# Mutating a helical minibinder against a DUF4265 domain

The starting design is a 67-residue minibinder that lays two helices against a bacterial DUF4265 domain-containing protein.

Target: MSEKLFFELDVEDGYPPVAEESLWVEKLDNSLLRIDNIPFYTKEVSLGDIVSYTIKDGVYYFNSIVKHSDNSTIRVVFLNKTVDIDEIYRSMEKCGCEIEKMSTTFWALSVKTLSDFEKITFKLEELESQLILDFELGKLSFEVEKSLPNT

Starting design: QSEEEAIRAFRIRRLRRLKRRYREAKRNGETSEARMLLHLIRRLMRQLREEGGEDDDDIFDFDFDDQ

The binder's first helix runs past target residues L79 and L131, with its R14 forming salt bridges to the target's E128 and D134. Its second helix crosses the target's strands at V77, F106 and E136 and reaches the loop bearing Y15. A short loop joins the two helices.

All structures and effects here are computed predictions, with nothing measured in a laboratory. Each step mutates the best design so far, the incumbent, and is judged against it.

## Step 1: E30M

Binder E30, in the connecting loop, forms a salt bridge with target K81. With methionine there, the predicted effect is strongly negative. The model finds no reliable placement for the binder, plausibly because an uncharged side chain cannot pair with the lysine.

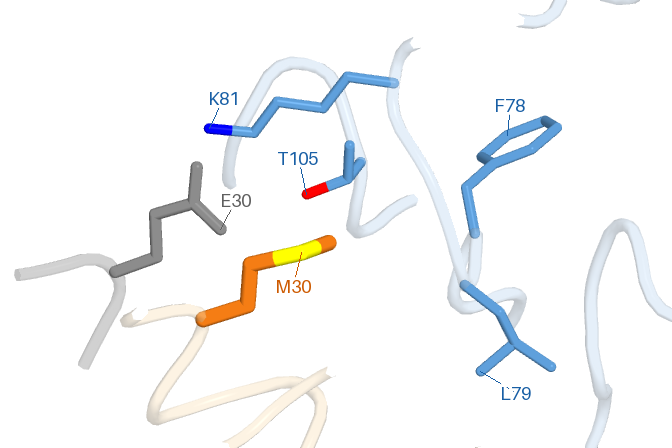
E30M near target F78, L79, K81 and T105, with the old side chain gray, the new one orange and target residues blue. In every panel, a dashed line is a polar contact in that particular model; the text goes by what most predictions agree on, which may be fewer bonds.

## Step 2: S32T

Binder S32, early in the second helix, rests against target M102 and F106. The threonine variant is predicted to bind worse. Its position on the target is uncertain, though threonine's branching close to the backbone may fit poorly here.

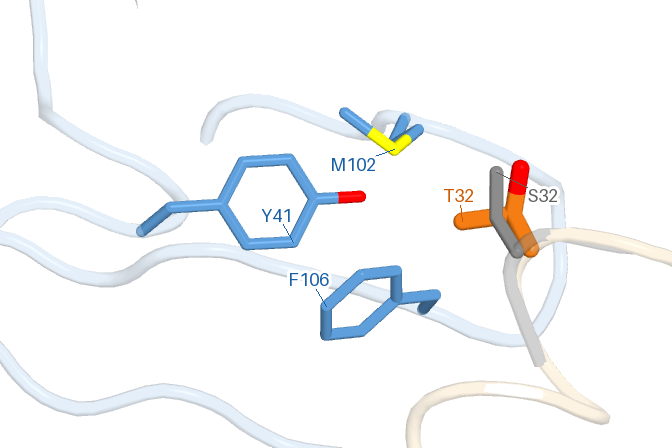
S32T beside target Y41, M102 and F106.

## Step 3: E30D and L40A

These mutations shorten binder E30, the partner of target K81, and binder L40, which lies against target D134 from the second helix. Predicted affinity is much lower. No dependable complex emerges, and this step alone cannot divide the blame.

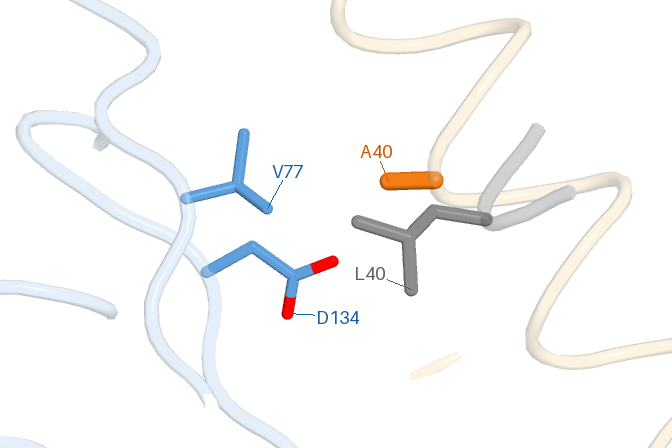
L40A with target V77 and D134.

## Step 4: R21Q

Binder R21, in the first helix, hydrogen-bonds to target T105 and the backbone of F78. It also leans on L79 and K81, despite sharing the lysine's charge. Glutamine is predicted to be highly deleterious, and the binding arrangement becomes unclear. Arginine's reach and hydrogen bonds probably outweigh any repulsion.

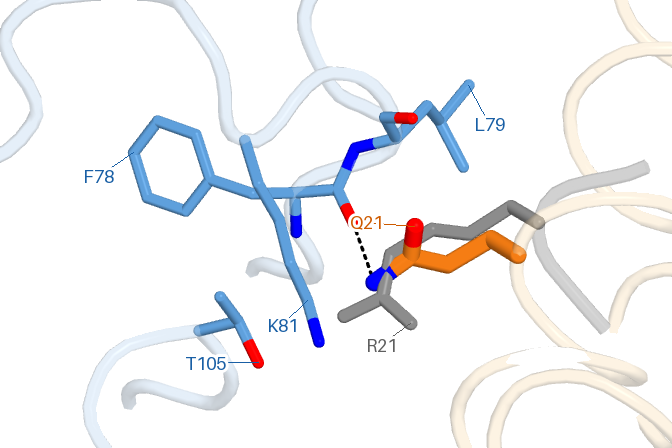
R21Q among target F78, L79, K81 and T105.

## Step 5: E30D

The binder's acidic partner for target K81 is now shortened on its own. This design is predicted to bind far worse, with no trustworthy placement, so E30D could by itself account for step 3. Taken with E30M, it suggests that the site needs glutamate's length as well as its charge.

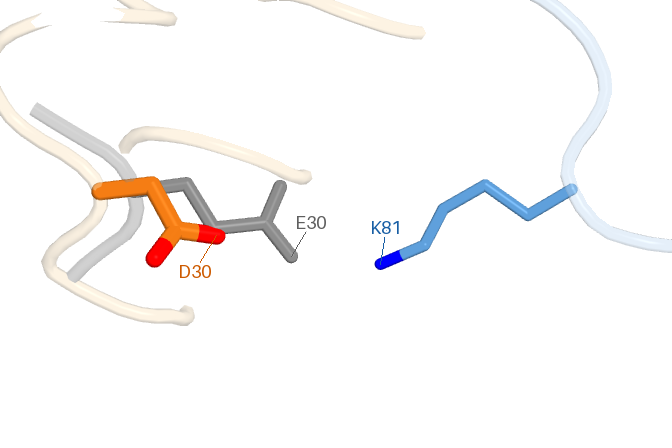
E30D next to target K81.

## Step 6: L40Y

Tyrosine replaces binder L40, the leucine resting on target D134. The predicted effect is large and negative. The complex is too uncertain to inspect, but a rigid ring may need more room than the target's strands leave.

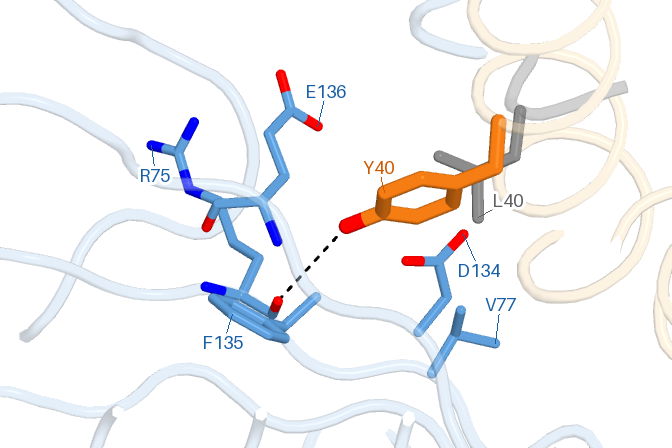
L40Y facing target R75, V77, D134, F135 and E136.

## Step 7: E33A

From the second helix, binder E33 lies against target V77 and F106 and hydrogen-bonds to S103 and T105. With alanine, predicted affinity is far lower. The model cannot settle the binder's position, perhaps because a methyl group supplies neither the hydrogen bonds nor the packing length.

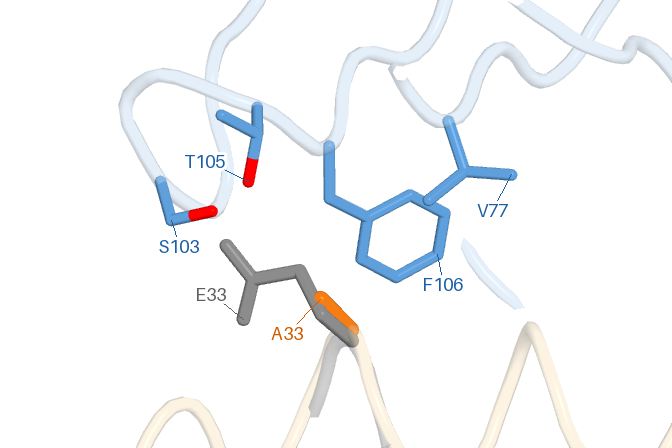
E33A with target V77, S103, T105 and F106.

## Step 8: M36F

Binder M36 sits midway along the second helix, touching target Y15, V77, F106 and E136. Phenylalanine is predicted to be beneficial, and this design becomes the incumbent. The ring keeps the same neighbors, while binder R21 stops packing against target K81. A flat, rigid side chain may fill this partly aromatic site better than flexible methionine.

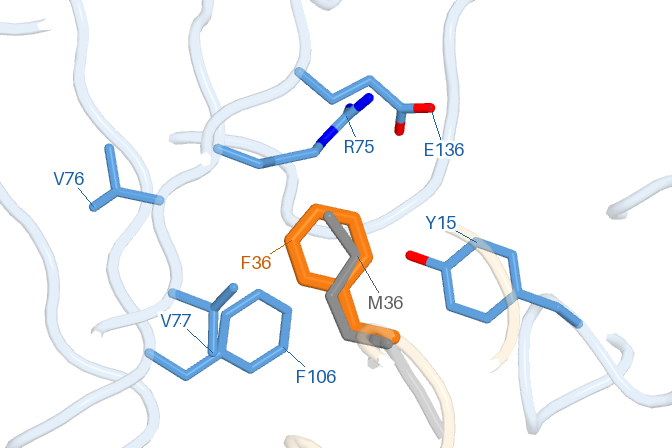
M36F amid target Y15, R75, V76, V77, F106 and E136.

## Step 9: N28Y and H39W

Binder N28, late in the first helix, only grazes target K81. Binder H39, in the second, lies against target Y15 and hydrogen-bonds to E136. With both enlarged, the design is predicted to bind much worse and has no convincing placement. Crowding or a lost hydrogen bond could be responsible, but neither mutation is isolated.

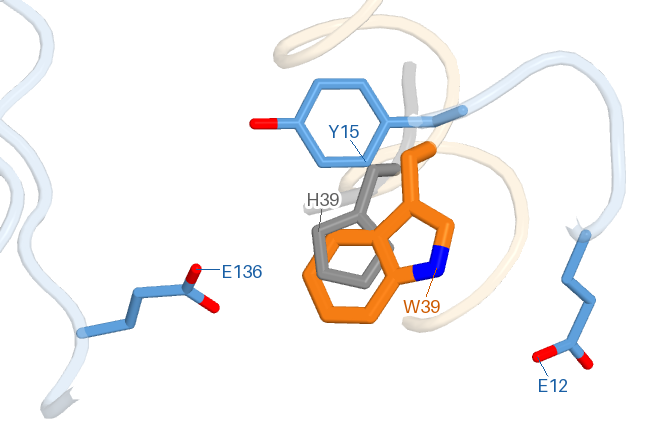
H39W near target E12, Y15 and E136.

## Step 10: R43K

Further along the second helix, binder R43 packs against target E136 and forms a salt bridge with it. For lysine the predicted effect is positive, and R43K joins M36F in the incumbent. The salt bridge survives without the packing. These contacts do not explain the gain.

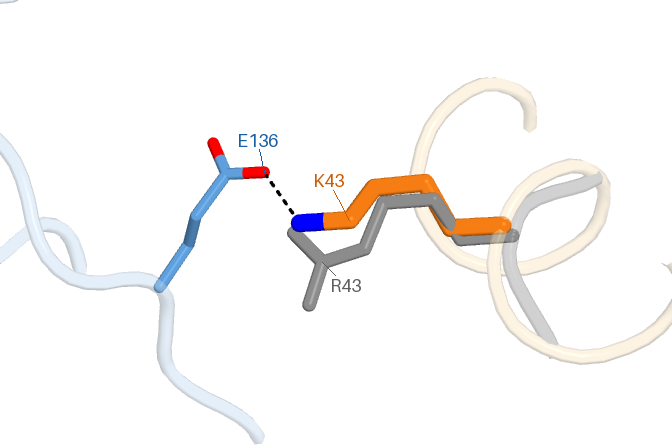
R43K opposite target E136.

## Step 11: F36Y

In the incumbent, binder F36 touches target Y15, V77, F106 and E136, and now R75 as well. Adding a hydroxyl is predicted to be strongly deleterious. Tyrosine hydrogen-bonds to E136 but loses R75, and binder E33 loses its packing on target V77. The new bond apparently cannot repay the cost of fitting a polar group here.

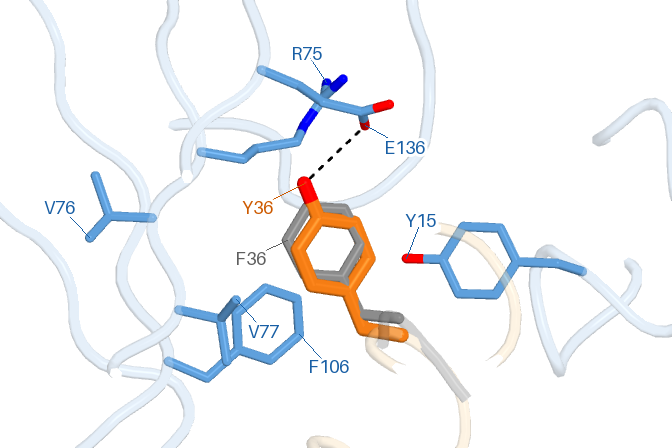
F36Y among target Y15, R75, V76, V77, F106 and E136.

## Step 12: E33S

Serine replaces binder E33, which spans target V77, F106, S103 and T105. Predicted affinity is much lower. Only the hydrogen bond to T105 remains. As with alanine, the side chain seems too short to combine packing with hydrogen bonding.

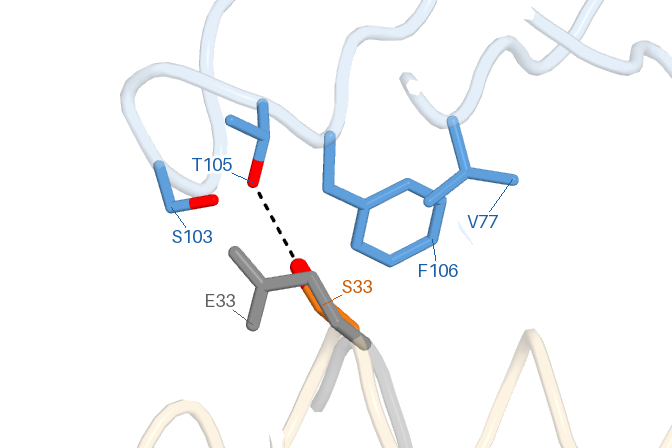
E33S beside target V77, S103, T105 and F106.

## Step 13: F36L

Leucine replaces the binder's F36 ring, which extends from target V77 and F106 to R75 and E136. The variant is predicted to bind far worse. It keeps Y15, V77 and F106 but reaches neither R75 nor E136, suggesting that hydrophobicity without the right shape is insufficient.

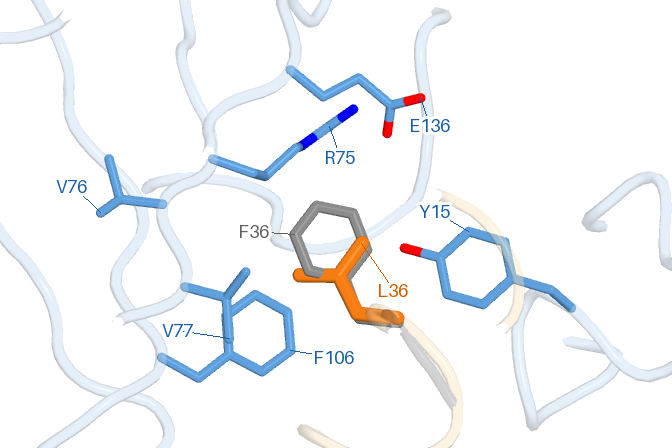
F36L with target Y15, R75, V76, V77, F106 and E136.

## Step 14: E30R and R35Y

Binder E30 pairs with target K81, while binder R35, in the second helix, touches target P17 and hydrogen-bonds to the backbone of G14. Together the mutations have a strongly negative predicted effect, leaving the complex ill-defined. Charge reversal beside K81 is a plausible cause, given the earlier E30 variants, though the tyrosine may contribute.

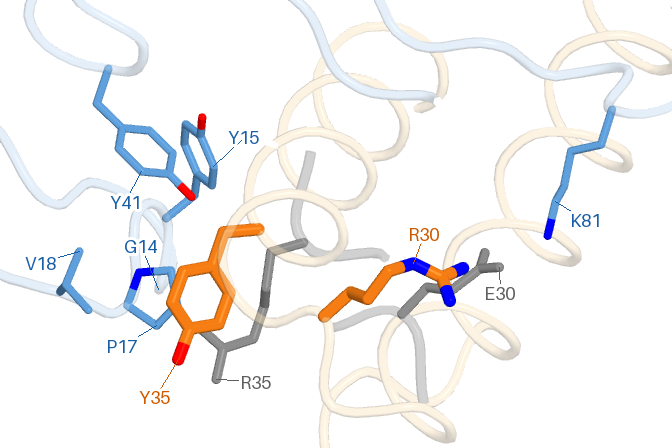
E30R and R35Y with target G14, Y15, P17, V18, Y41 and K81.

## Step 15: R17A and S32P

Binder R17, in the first helix, packs against target L79 and L131 and hydrogen-bonds to the L79 backbone. Binder S32 touches target M102 and F106. The double mutant is predicted to bind better, and both mutations enter the incumbent.

A17 keeps only L131, and P32 keeps both of serine's partners. Binder R14 gains packing on target E128, and binder L18 on target D134. Alanine may let the first helix settle closer, and proline, unlike threonine, may brace the start of the second. Neither can be credited separately.

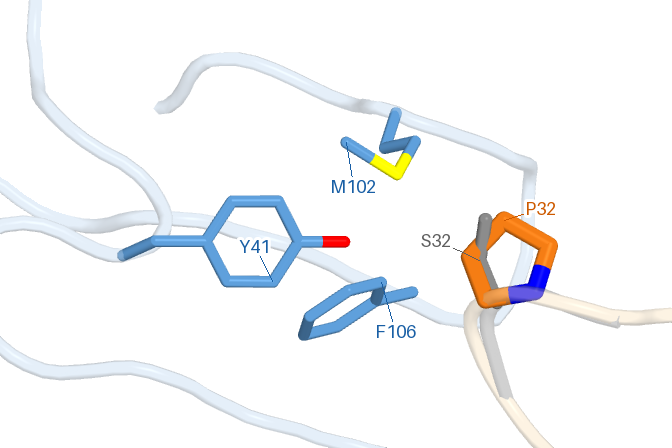
S32P against target Y41, M102 and F106.

## Step 16: F36H

Histidine puts a smaller, polar ring in place of binder F36, the neighbor of target Y15, R75, V77, F106 and E136. The predicted effect is negative. H36 hydrogen-bonds to Y15 but loses R75 and E136. Binder L40 picks up target E136, while binder E33 loses target V77. Once more, a hydrogen bond seems a poor trade for phenylalanine's fit.

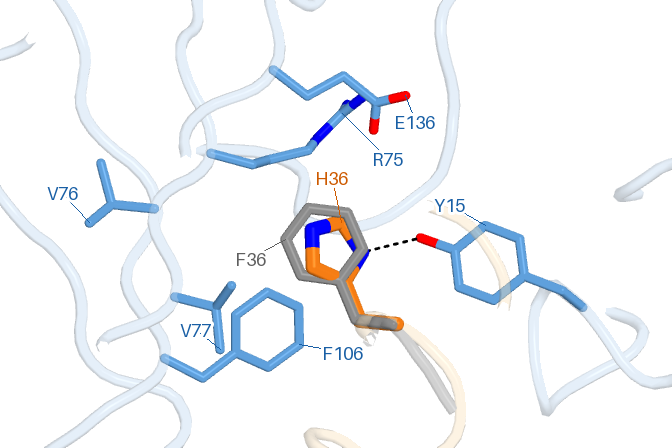
H36 replacing F36 near target Y15, R75, V76, V77, F106 and E136.

## Step 17: L40A

Binder L40, which covers target D134, is trimmed to alanine on its own. This is predicted to be deleterious. A40 scarcely reaches D134. Binder F36 gains target D134 and F135 but loses R75, and binder F10 and R14 stop packing on target E128. With tyrosine also disfavored, leucine's intermediate size may keep the helices properly seated.

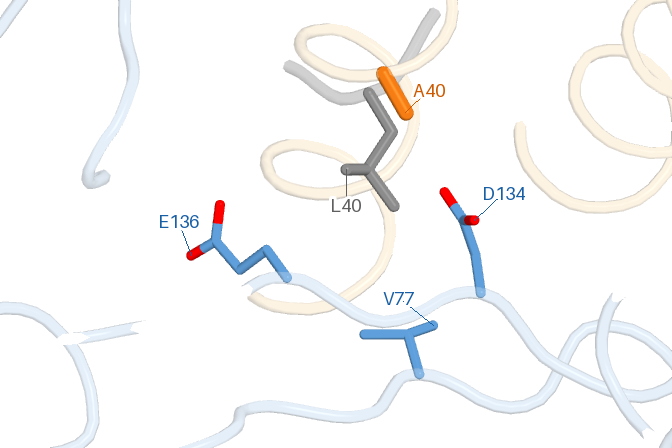
L40A beside target V77, D134 and E136.

## Step 18: R8Q and R35A

Binder R8, in the first helix, has no lasting contact with the target, and binder R35 now touches only target P17. The pair is predicted to be neutral, so the incumbent stays. Q8 makes no steady contact either, A35 touches target Y15 and P17, and binder R14 loses its packing on target E128. Both arginines look dispensable, although opposing effects could cancel.

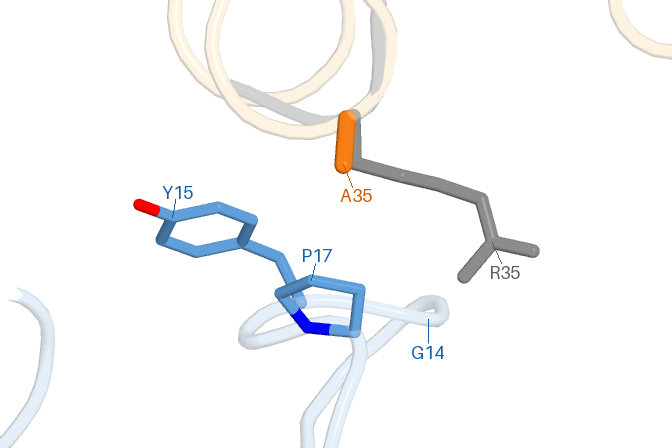
R35A near target G14, Y15 and P17.

## Step 19: R35A

Binder R35, lying against target P17, becomes alanine with R8 left intact. Predicted affinity is essentially unchanged, and the incumbent is retained. A35 again touches target Y15 and P17, so a methyl group appears sufficient beside this loop.

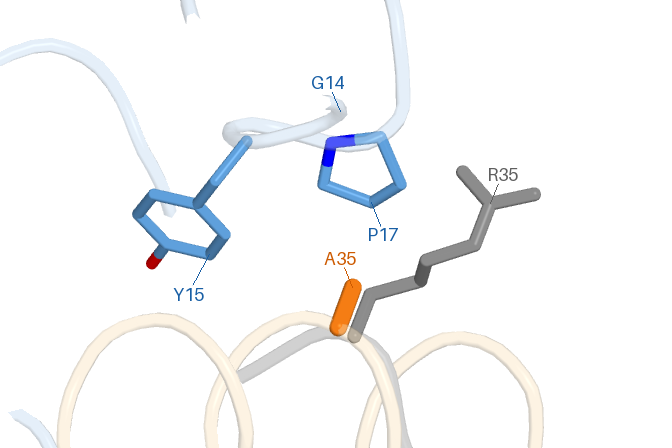
R35A alone, with target G14, Y15 and P17.

## The final design

The best design overall comes from step 15 and carries R17A, S32P, M36F and R43K. It is predicted to bind far better than the starting design, with a confidently modelled interface in which binder E24 also forms a salt bridge to target K81.

Final design: QSEEEAIRAFRIRRLRALKRRYREAKRNGETPEARFLLHLIRKLMRQLREEGGEDDDDIFDFDFDDQ

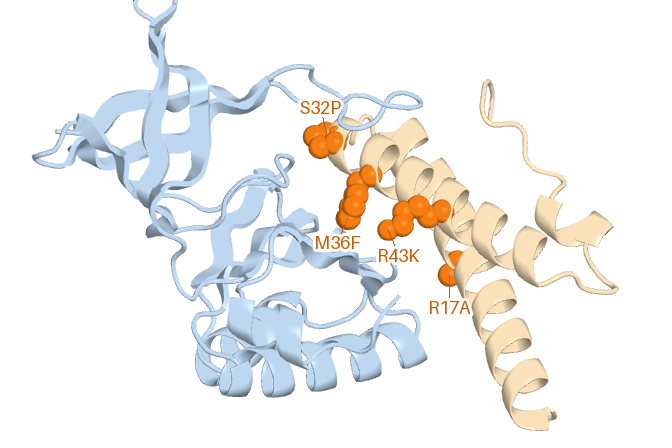
The final complex, with the target pale blue, the binder pale orange and the side chains that differ from the start as orange spheres.

## What this target wants from a binder

The predictions favor phenylalanine at binder position 36, over the target's Y15, V77 and F106 and extending to R75 and E136. Around it they favor long polar side chains: E33 for target S103 and T105, R21 for target T105 and the F78 backbone, and E30 for target K81. Leucine suits position 40, over target D134, and lysine is preferred to arginine at 43, opposite target E136.

Alanine at binder position 17 and proline at 32 are favored as a pair, while position 35 accepts arginine or alanine. Binder F10, R14 and L18 also line the interface but remain untested.

The predictions argue against shortening the binder's E30, E33 or R21, or removing the charge at 30. They also disfavor leucine or a polar ring at 36, threonine at 32, alanine or tyrosine at 40, and large rings at 28 and 39 together.